# Variants of a minibinder against a JmjC domain-containing protein

The target is a eukaryotic JmjC domain-containing protein.

Target sequence: MKLLTLEQFIEKHILSSNDTVGYLAQHQLFDQIPELKKDICIPEYCCLSKNDETFSEPDINAWFGPRGTITPLHYDPKHNLLSQVVGRKKILLYSPEDSLNLYPHDSKMLHNTARVDPQAPNFQNFPRYKLAKCYQCILYPGEMLYIPPKWWHYVKSMDISFSVSFWWE

Starting binder sequence: SLEGMTAKERVEAVEKMMEETGLAVQLSISREELIEFVEVLAERNPGNPGFARYLEKLKAIAQ

Folding the sequences together gives this model.
Amino acid sequence: MKLLTLEQFIEKHILSSNDTVGYLAQHQLFDQIPELKKDICIPEYCCLSKNDETFSEPDINAWFGPRGTITPLHYDPKHNLLSQVVGRKKILLYSPEDSLNLYPHDSKMLHNTARVDPQAPNFQNFPRYKLAKCYQCILYPGEMLYIPPKWWHYVKSMDISFSVSFWWE
Amino acid sequence: SLEGMTAKERVEAVEKMMEETGLAVQLSISREELIEFVEVLAERNPGNPGFARYLEKLKAIAQ
């Protein structure tokens, strides 16, 4: 298996094409969240490579929905590369180090979901949320966002939106 | 469940679910199914070049 940094992949495979504008938002996030530069799998690399046959195909989810749809604040155990195709998505990210400040549900079934609603935070019930570091961006068509394992994310569609996410271990 | 449907049937089902619920629809989908799905979306939405551009990227990666 070959590992590339996101910067190397963007420079080698994406920025040498006509789609250079689509990666500015991701670059801004890399300046704010250095952990995003680590061990990332890009869509071409996530699929079984002719050079590395031990790598299985990633799980793929398509997301299609109207303006204003919300994915509540949660985390996943897998790596996620979110490719935005149509429309804009506003994305909020929080480090796993902020987990207690986001008040995860106590149940095993919902422990990966926060009780805090970032759009309407209840500081009286969730006072530690003021301590959480929020990273935000708007993901435009043609852009990709890498979300590492266990990072909390909240997503709001600003337009009718089509997105594709790639998930791997 | 969208199993056993053609790509056109899947797109129509997704659009109907979006209209009926007002919510986003999430699909678990293979790479080949994704290409077929986006082909249909590009055909049905000629005024949005984003689908056609994404289709080109998907086909280039599939080679």

All structures and effects on binding described here are computed predictions, and none has been measured.

Trial 1. The swap R31F is made in binder helix 2, and the modelled interface deteriorates. R31 only grazes target C47 and I60, and with phenylalanine in its place the binder cannot be placed reliably on the target. Losing such faint contacts does not explain the result. The starting sequence remains the working design.

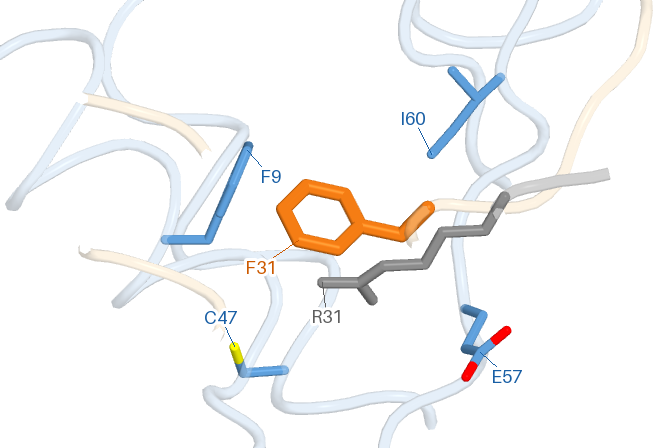
R31F near target F9, C47, E57 and I60, with the old side chain in gray, the new one in orange and target residues in blue. Only one of the repeated predictions is pictured each time, with dashes for its possible hydrogen bonds; the text follows the consensus of the predictions, so the two can differ.

Trial 2. With I29F, in the binder's strand, the modelled interface deteriorates. I29 forms a backbone-to-backbone hydrogen bond with target I60 and rests against the same residue, whereas the variant has no dependable docking position. A rigid aromatic ring may be too bulky for a site where the two backbones must lie close together. The swap is dropped.

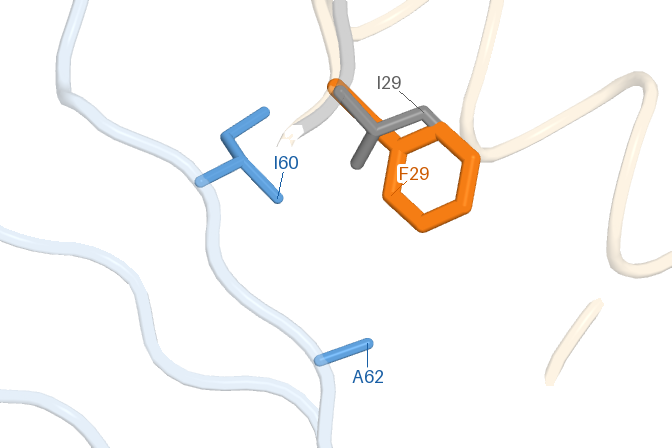
I29F with target I60 and A62.

Trial 3. L23E, in the loop before the binder's strand, is combined with I29L, and the modelled interface improves. E23, like the leucine it replaces, only brushes target F64, G65, P66 and T69. L29 keeps the backbone hydrogen bond to target I60 but gives up the packing against it. Elsewhere, binder I61 moves its contact from target E44 to C41, and binder Q26 stops leaning on target N61. These changes offer no clear explanation, and neither swap can be credited alone. Both enter the working design.

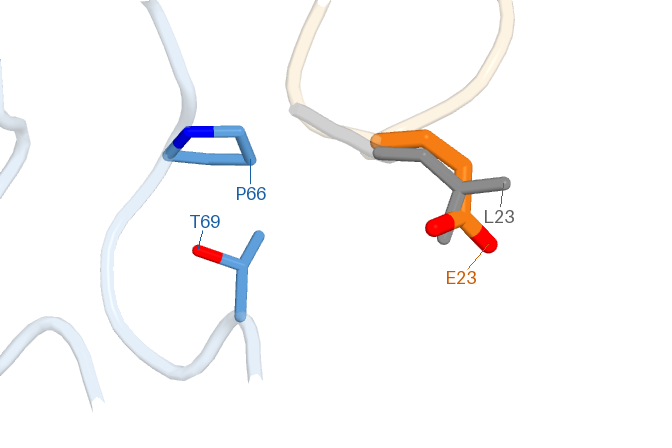
L23E beside target P66 and T69.

Trial 4. The modelled interface deteriorates sharply with G22F, in the same binder loop. G22 makes only glancing contact with target P66 and T69, and the variant cannot be positioned with confidence. Glycine allows backbone angles that other residues resist, so the loop may need that freedom, or may simply lack room for a ring. G22 stays.

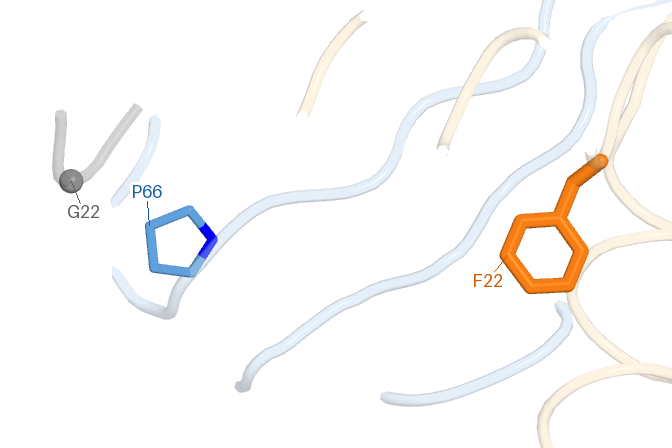
G22F near target P66, with the variant superimposed on the earlier design's pose.

Trial 5. L29W puts tryptophan in the binder's strand, and the modelled interface deteriorates greatly. L29 pairs its backbone with that of target I60, but no trustworthy arrangement emerges for W29. Taken with I29F, this suggests that the position accommodates aliphatic side chains more readily than large aromatic ones. The working design keeps L29.

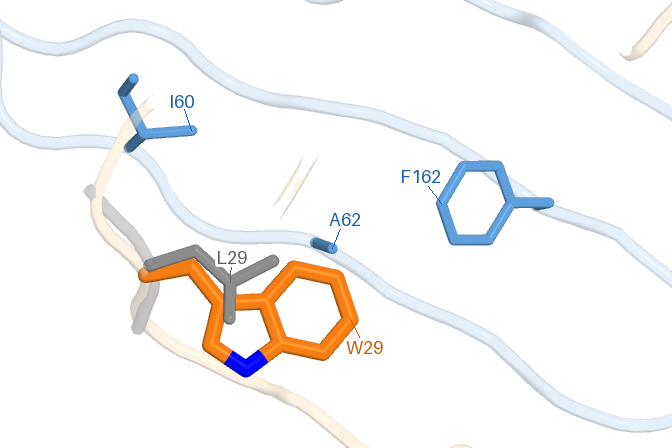
L29W with target I60, A62 and F162, the variant overlaid on the earlier design's pose.

Trial 6. Y54L, in binder helix 3, causes a large deterioration of the modelled interface. The tyrosine lies against target V85 and V164, which the shorter leucine hardly reaches. Binder L41 also loses its contact with target F64, and binder N48 with target V86, although binder M18 gains one with target P66. The broad ring probably covers the two valines in a way that leucine cannot. Y54 is retained.

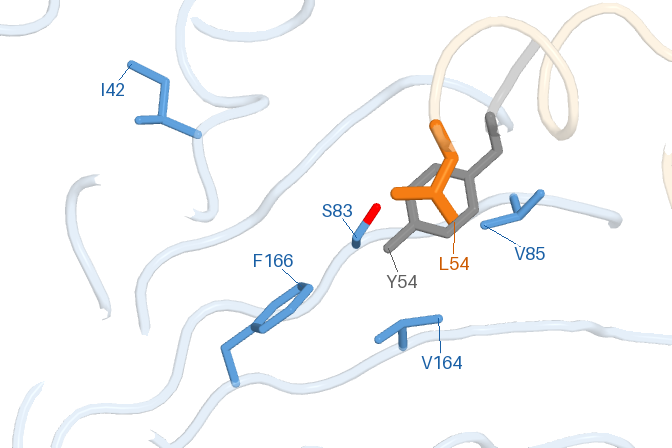
Y54L among target I42, S83, V85, V164 and F166.

Trial 7. R31F is tried again, now alongside E23 and L29, and the modelled interface improves. In this background R31 forms a salt bridge with target E57. F31 trades it for hydrophobic packing against target I60, and binder Q26 gains a hydrogen bond to target N61. Covering the nonpolar isoleucine may be worth more than the charge pair. The contrast with trial 1 implies that the benefit depends on one or both swaps from trial 3, with the nearby L29 a plausible but unproven cause. F31 joins the working design.

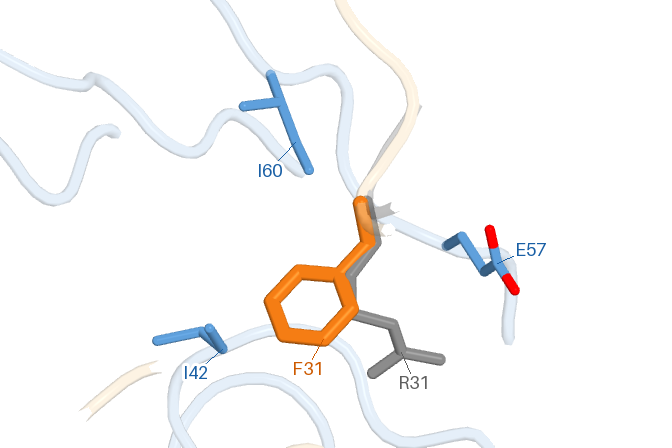
R31F with target I42, E57 and I60.

Trial 8. When S28P, in the binder's strand, is paired with Y54L, the modelled interface deteriorates severely. Serine and proline alike sit at the fringe of target I60 and N61. L54 holds on to target V85 but not V164, the binder shifts, and its V38 loses contact with target F162. Proline lacks a backbone NH and may distort the strand, but Y54L is already damaging alone, so the proline's share is unknown. Neither swap is kept.

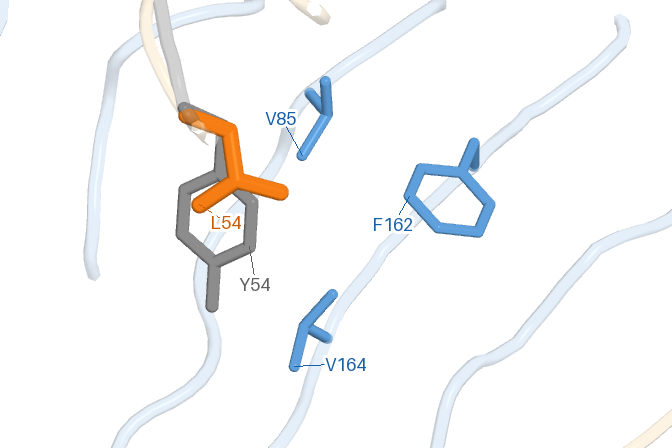
Y54L with target V85, F162 and V164, the old binder superimposed on the new pose.

Trial 9. V38I, in binder helix 2, leaves the modelled interface essentially unchanged. Both side chains sit against target F162. The binder shifts, gaining a hydrogen bond from its L27 backbone to target N61 while losing the one from its Q26. The extra carbon appears to be tolerated without adding anything, and the working design retains V38.

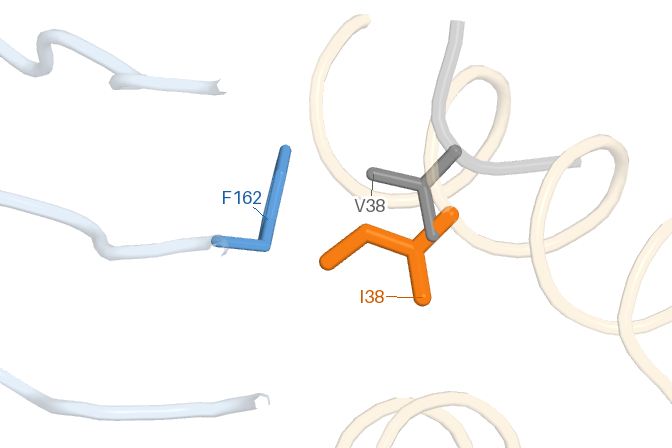
V38I next to target F162.

Trial 10. The modelled interface deteriorates markedly with Y54Q in binder helix 3. Y54 spans target V85 and V164, whereas the glutamine variant finds no reliable placement. A flexible polar amide is presumably a poor partner for two valines. Since nonpolar leucine also falls short, the size and flat shape of the ring probably matter as well as its hydrophobicity. The swap is discarded.

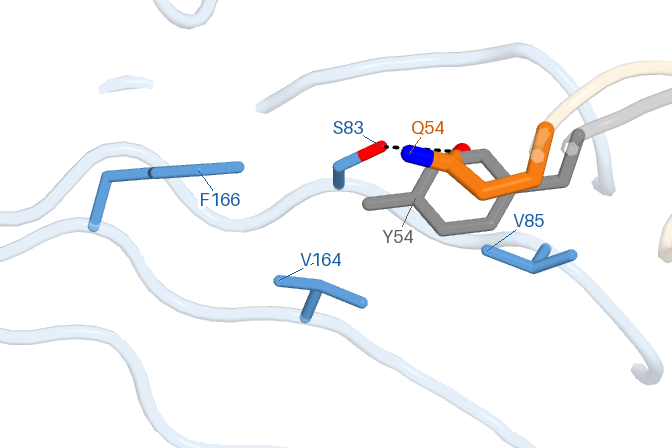
Y54Q with target S83, V85, V164 and F166.

Trial 11. With V38T in binder helix 2, the modelled interface deteriorates. Valine presses against target F162, while threonine only skims it. The two are similar in shape, but threonine has a hydroxyl in place of a methyl group. Given that isoleucine is tolerated, the target ring seems to call for a nonpolar neighbour. V38 remains.

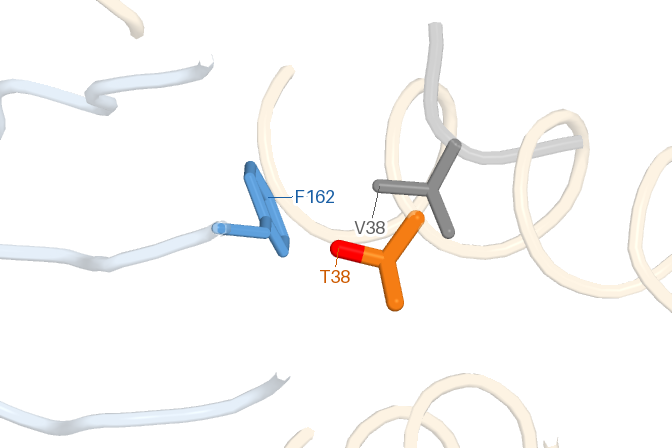
V38T beside target F162.

Trial 12. L34Y in binder helix 2 and N48L in the loop after it are made together, and the modelled interface deteriorates steeply. In the working design, L34 contacts target V164 and F166, and N48 rests on target V86. The double variant cannot be docked with confidence. Tyrosine might crowd the first site, or the loop might depend on asparagine for its shape, but the trial cannot separate these possibilities. Both swaps are dropped.

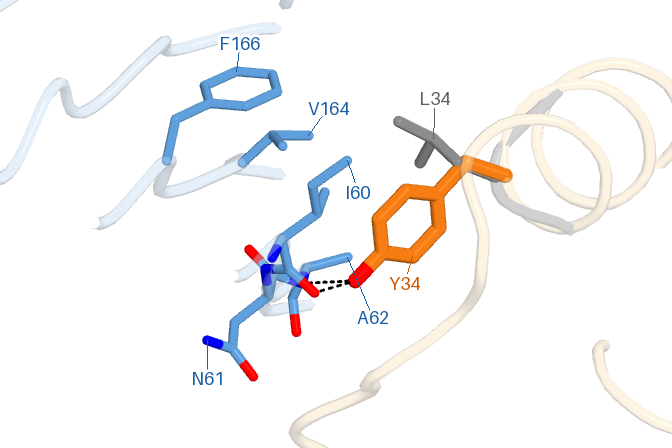
L34Y among target I60, N61, A62, V164 and F166.

Trial 13. F51W, in binder helix 3, improves the modelled interface. In the working design F51 touches target V86 and F162, and tryptophan keeps both while also reaching target F64 and V85. Binder F31 gains contact with target F166, and binder L41 loses contact with target F162. The larger indole ring probably fills this broad hydrophobic patch more completely. W51 is carried forward.

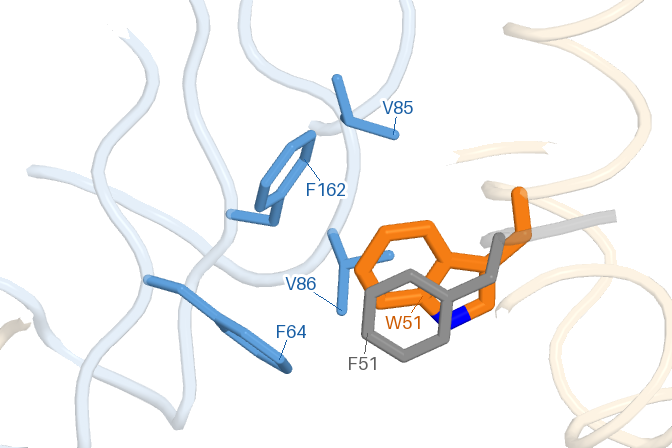
F51W with target F64, V85, V86 and F162.

Trial 14. A24E lengthens the loop side chain just before the binder's strand, and the modelled interface improves. Alanine contacts only target T69. Glutamate lies along target W63, F64, G65 and T69 and forms a salt bridge with target K89, while the binder's L27 backbone gains a hydrogen bond to target N61. Some contacts lapse: binder F31 with target F166, binder W51 with target V85, and a hydrogen bond from binder K57 to the backbone of target G142. The added reach and complementary charge appear to outweigh these losses, and E24 enters the working design.

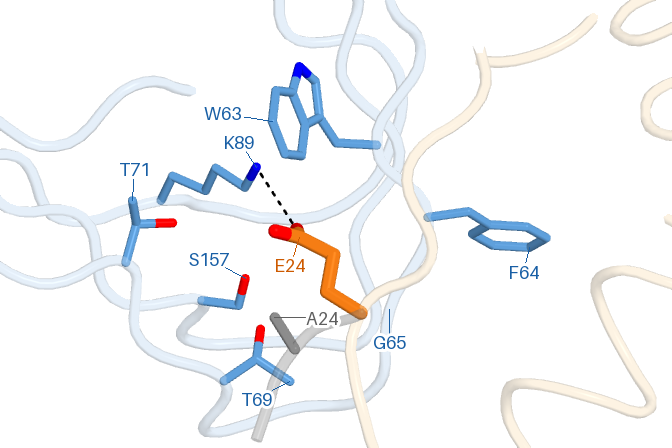
A24E with target W63, F64, G65, T69 and K89.

Trial 15. With F31M in binder helix 2 and I61V in helix 3, the modelled interface stays about the same. Methionine preserves the packing against target I60 and extends to target F166. Neither isoleucine nor valine at binder position 61 makes a persistent target contact. A long, flexible nonpolar chain thus seems able to stand in for the ring at position 31, although it is not tested alone. Neither swap is adopted.

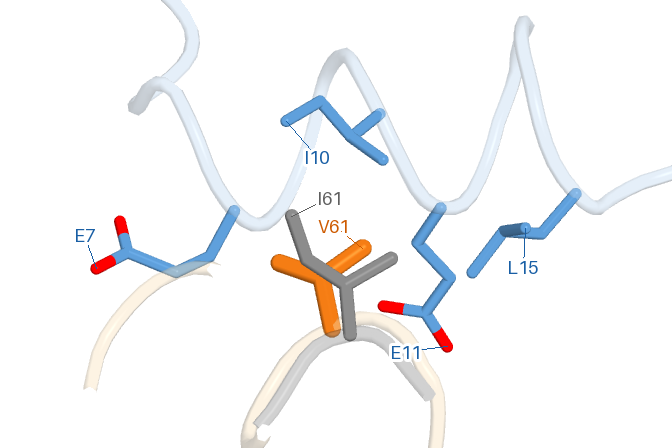
I61V with target E7, I10, E11 and L15, the old binder overlaid on the new pose.

Trial 16. F31V, in binder helix 2, brings a large deterioration of the modelled interface. Phenylalanine sits against target I60, which valine scarcely reaches, and the hydrogen bond from the binder's L27 backbone to target N61 disappears. Comparison with phenylalanine and methionine suggests that, in this background, the side chain needs length as well as nonpolar character. F31 stays.

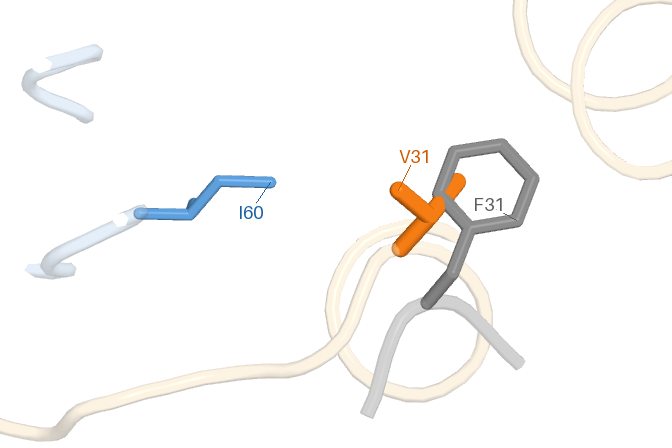
F31V near target I60, with the old binder superimposed on the new pose.

Trial 17. L29F in the binder's strand is combined with L34F in helix 2, and the modelled interface deteriorates sharply. L29 supplies a backbone hydrogen bond to target I60 and L34 lies against target V164, but the variant has no dependable placement. Crowding by the rings would agree with the earlier aromatic swaps at both positions, though the effect cannot be divided between them. Both leucines are retained.

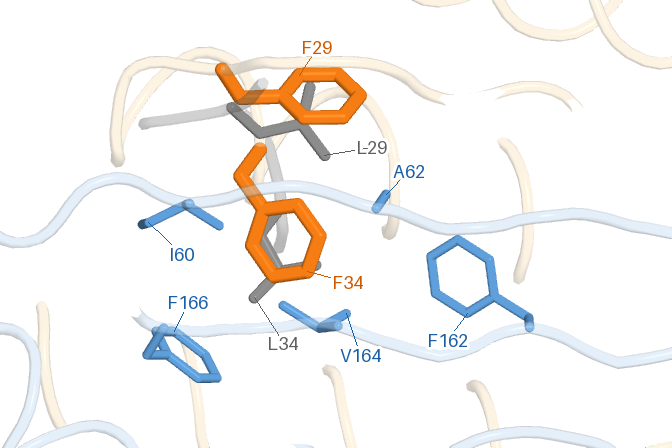
L34F and L29F with target I60, A62, F162, V164 and F166.

The best design overall is the working design from trial 14, which carries L23E, A24E, I29L, R31F and F51W. Its modelled interface is greatly improved over that of the starting binder and is predicted with confidence.

Final binder sequence: SLEGMTAKERVEAVEKMMEETGEEVQLSLSFEELIEFVEVLAERNPGNPGWARYLEKLKAIAQ

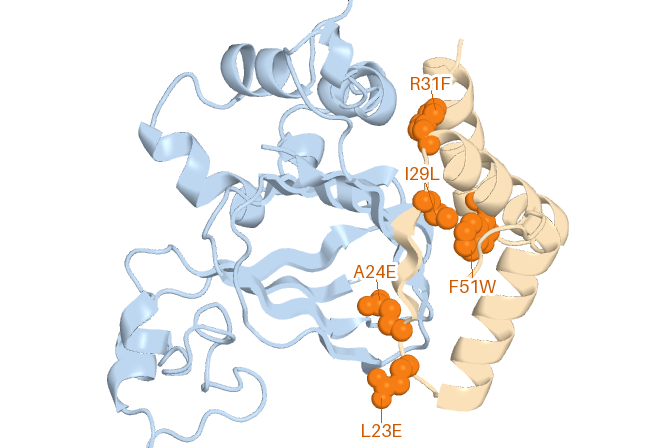
The whole final complex, with the target in pale blue, the binder in pale orange and side chains that differ from the start as orange spheres.

The predictions favor a binder that pairs a strand with the target and covers the adjoining hydrophobic surface with helices. The backbones of binder V25, L27 and L29 form hydrogen bonds with those of target F64, A62 and I60, respectively. Just before this strand, glutamate is preferred to alanine at binder position 24, where it can reach target K89.

On the hydrophobic surface, the predictions favor large aromatic residues in binder helix 3: tryptophan at 51 against target F64, V86 and F162, and tyrosine at 54 across target V85 and V164. Binder position 38 suits valine or isoleucine against target F162. Once E23 and L29 are present, position 31 suits a long nonpolar side chain, phenylalanine or probably methionine, against target I60. Binder V14, M18 and L41 also cover target F64, while binder L34, F37 and N48 meet target V164, F162 and V86, respectively, although none of these is varied alone.

The predictions disfavor aromatic rings at binder position 29, phenylalanine in place of G22, valine at 31, threonine at 38, and leucine or glutamine at 54. Proline at 28, aromatic residues at 34 and leucine at 48 also warrant caution, on weaker evidence, because each appears only alongside another swap.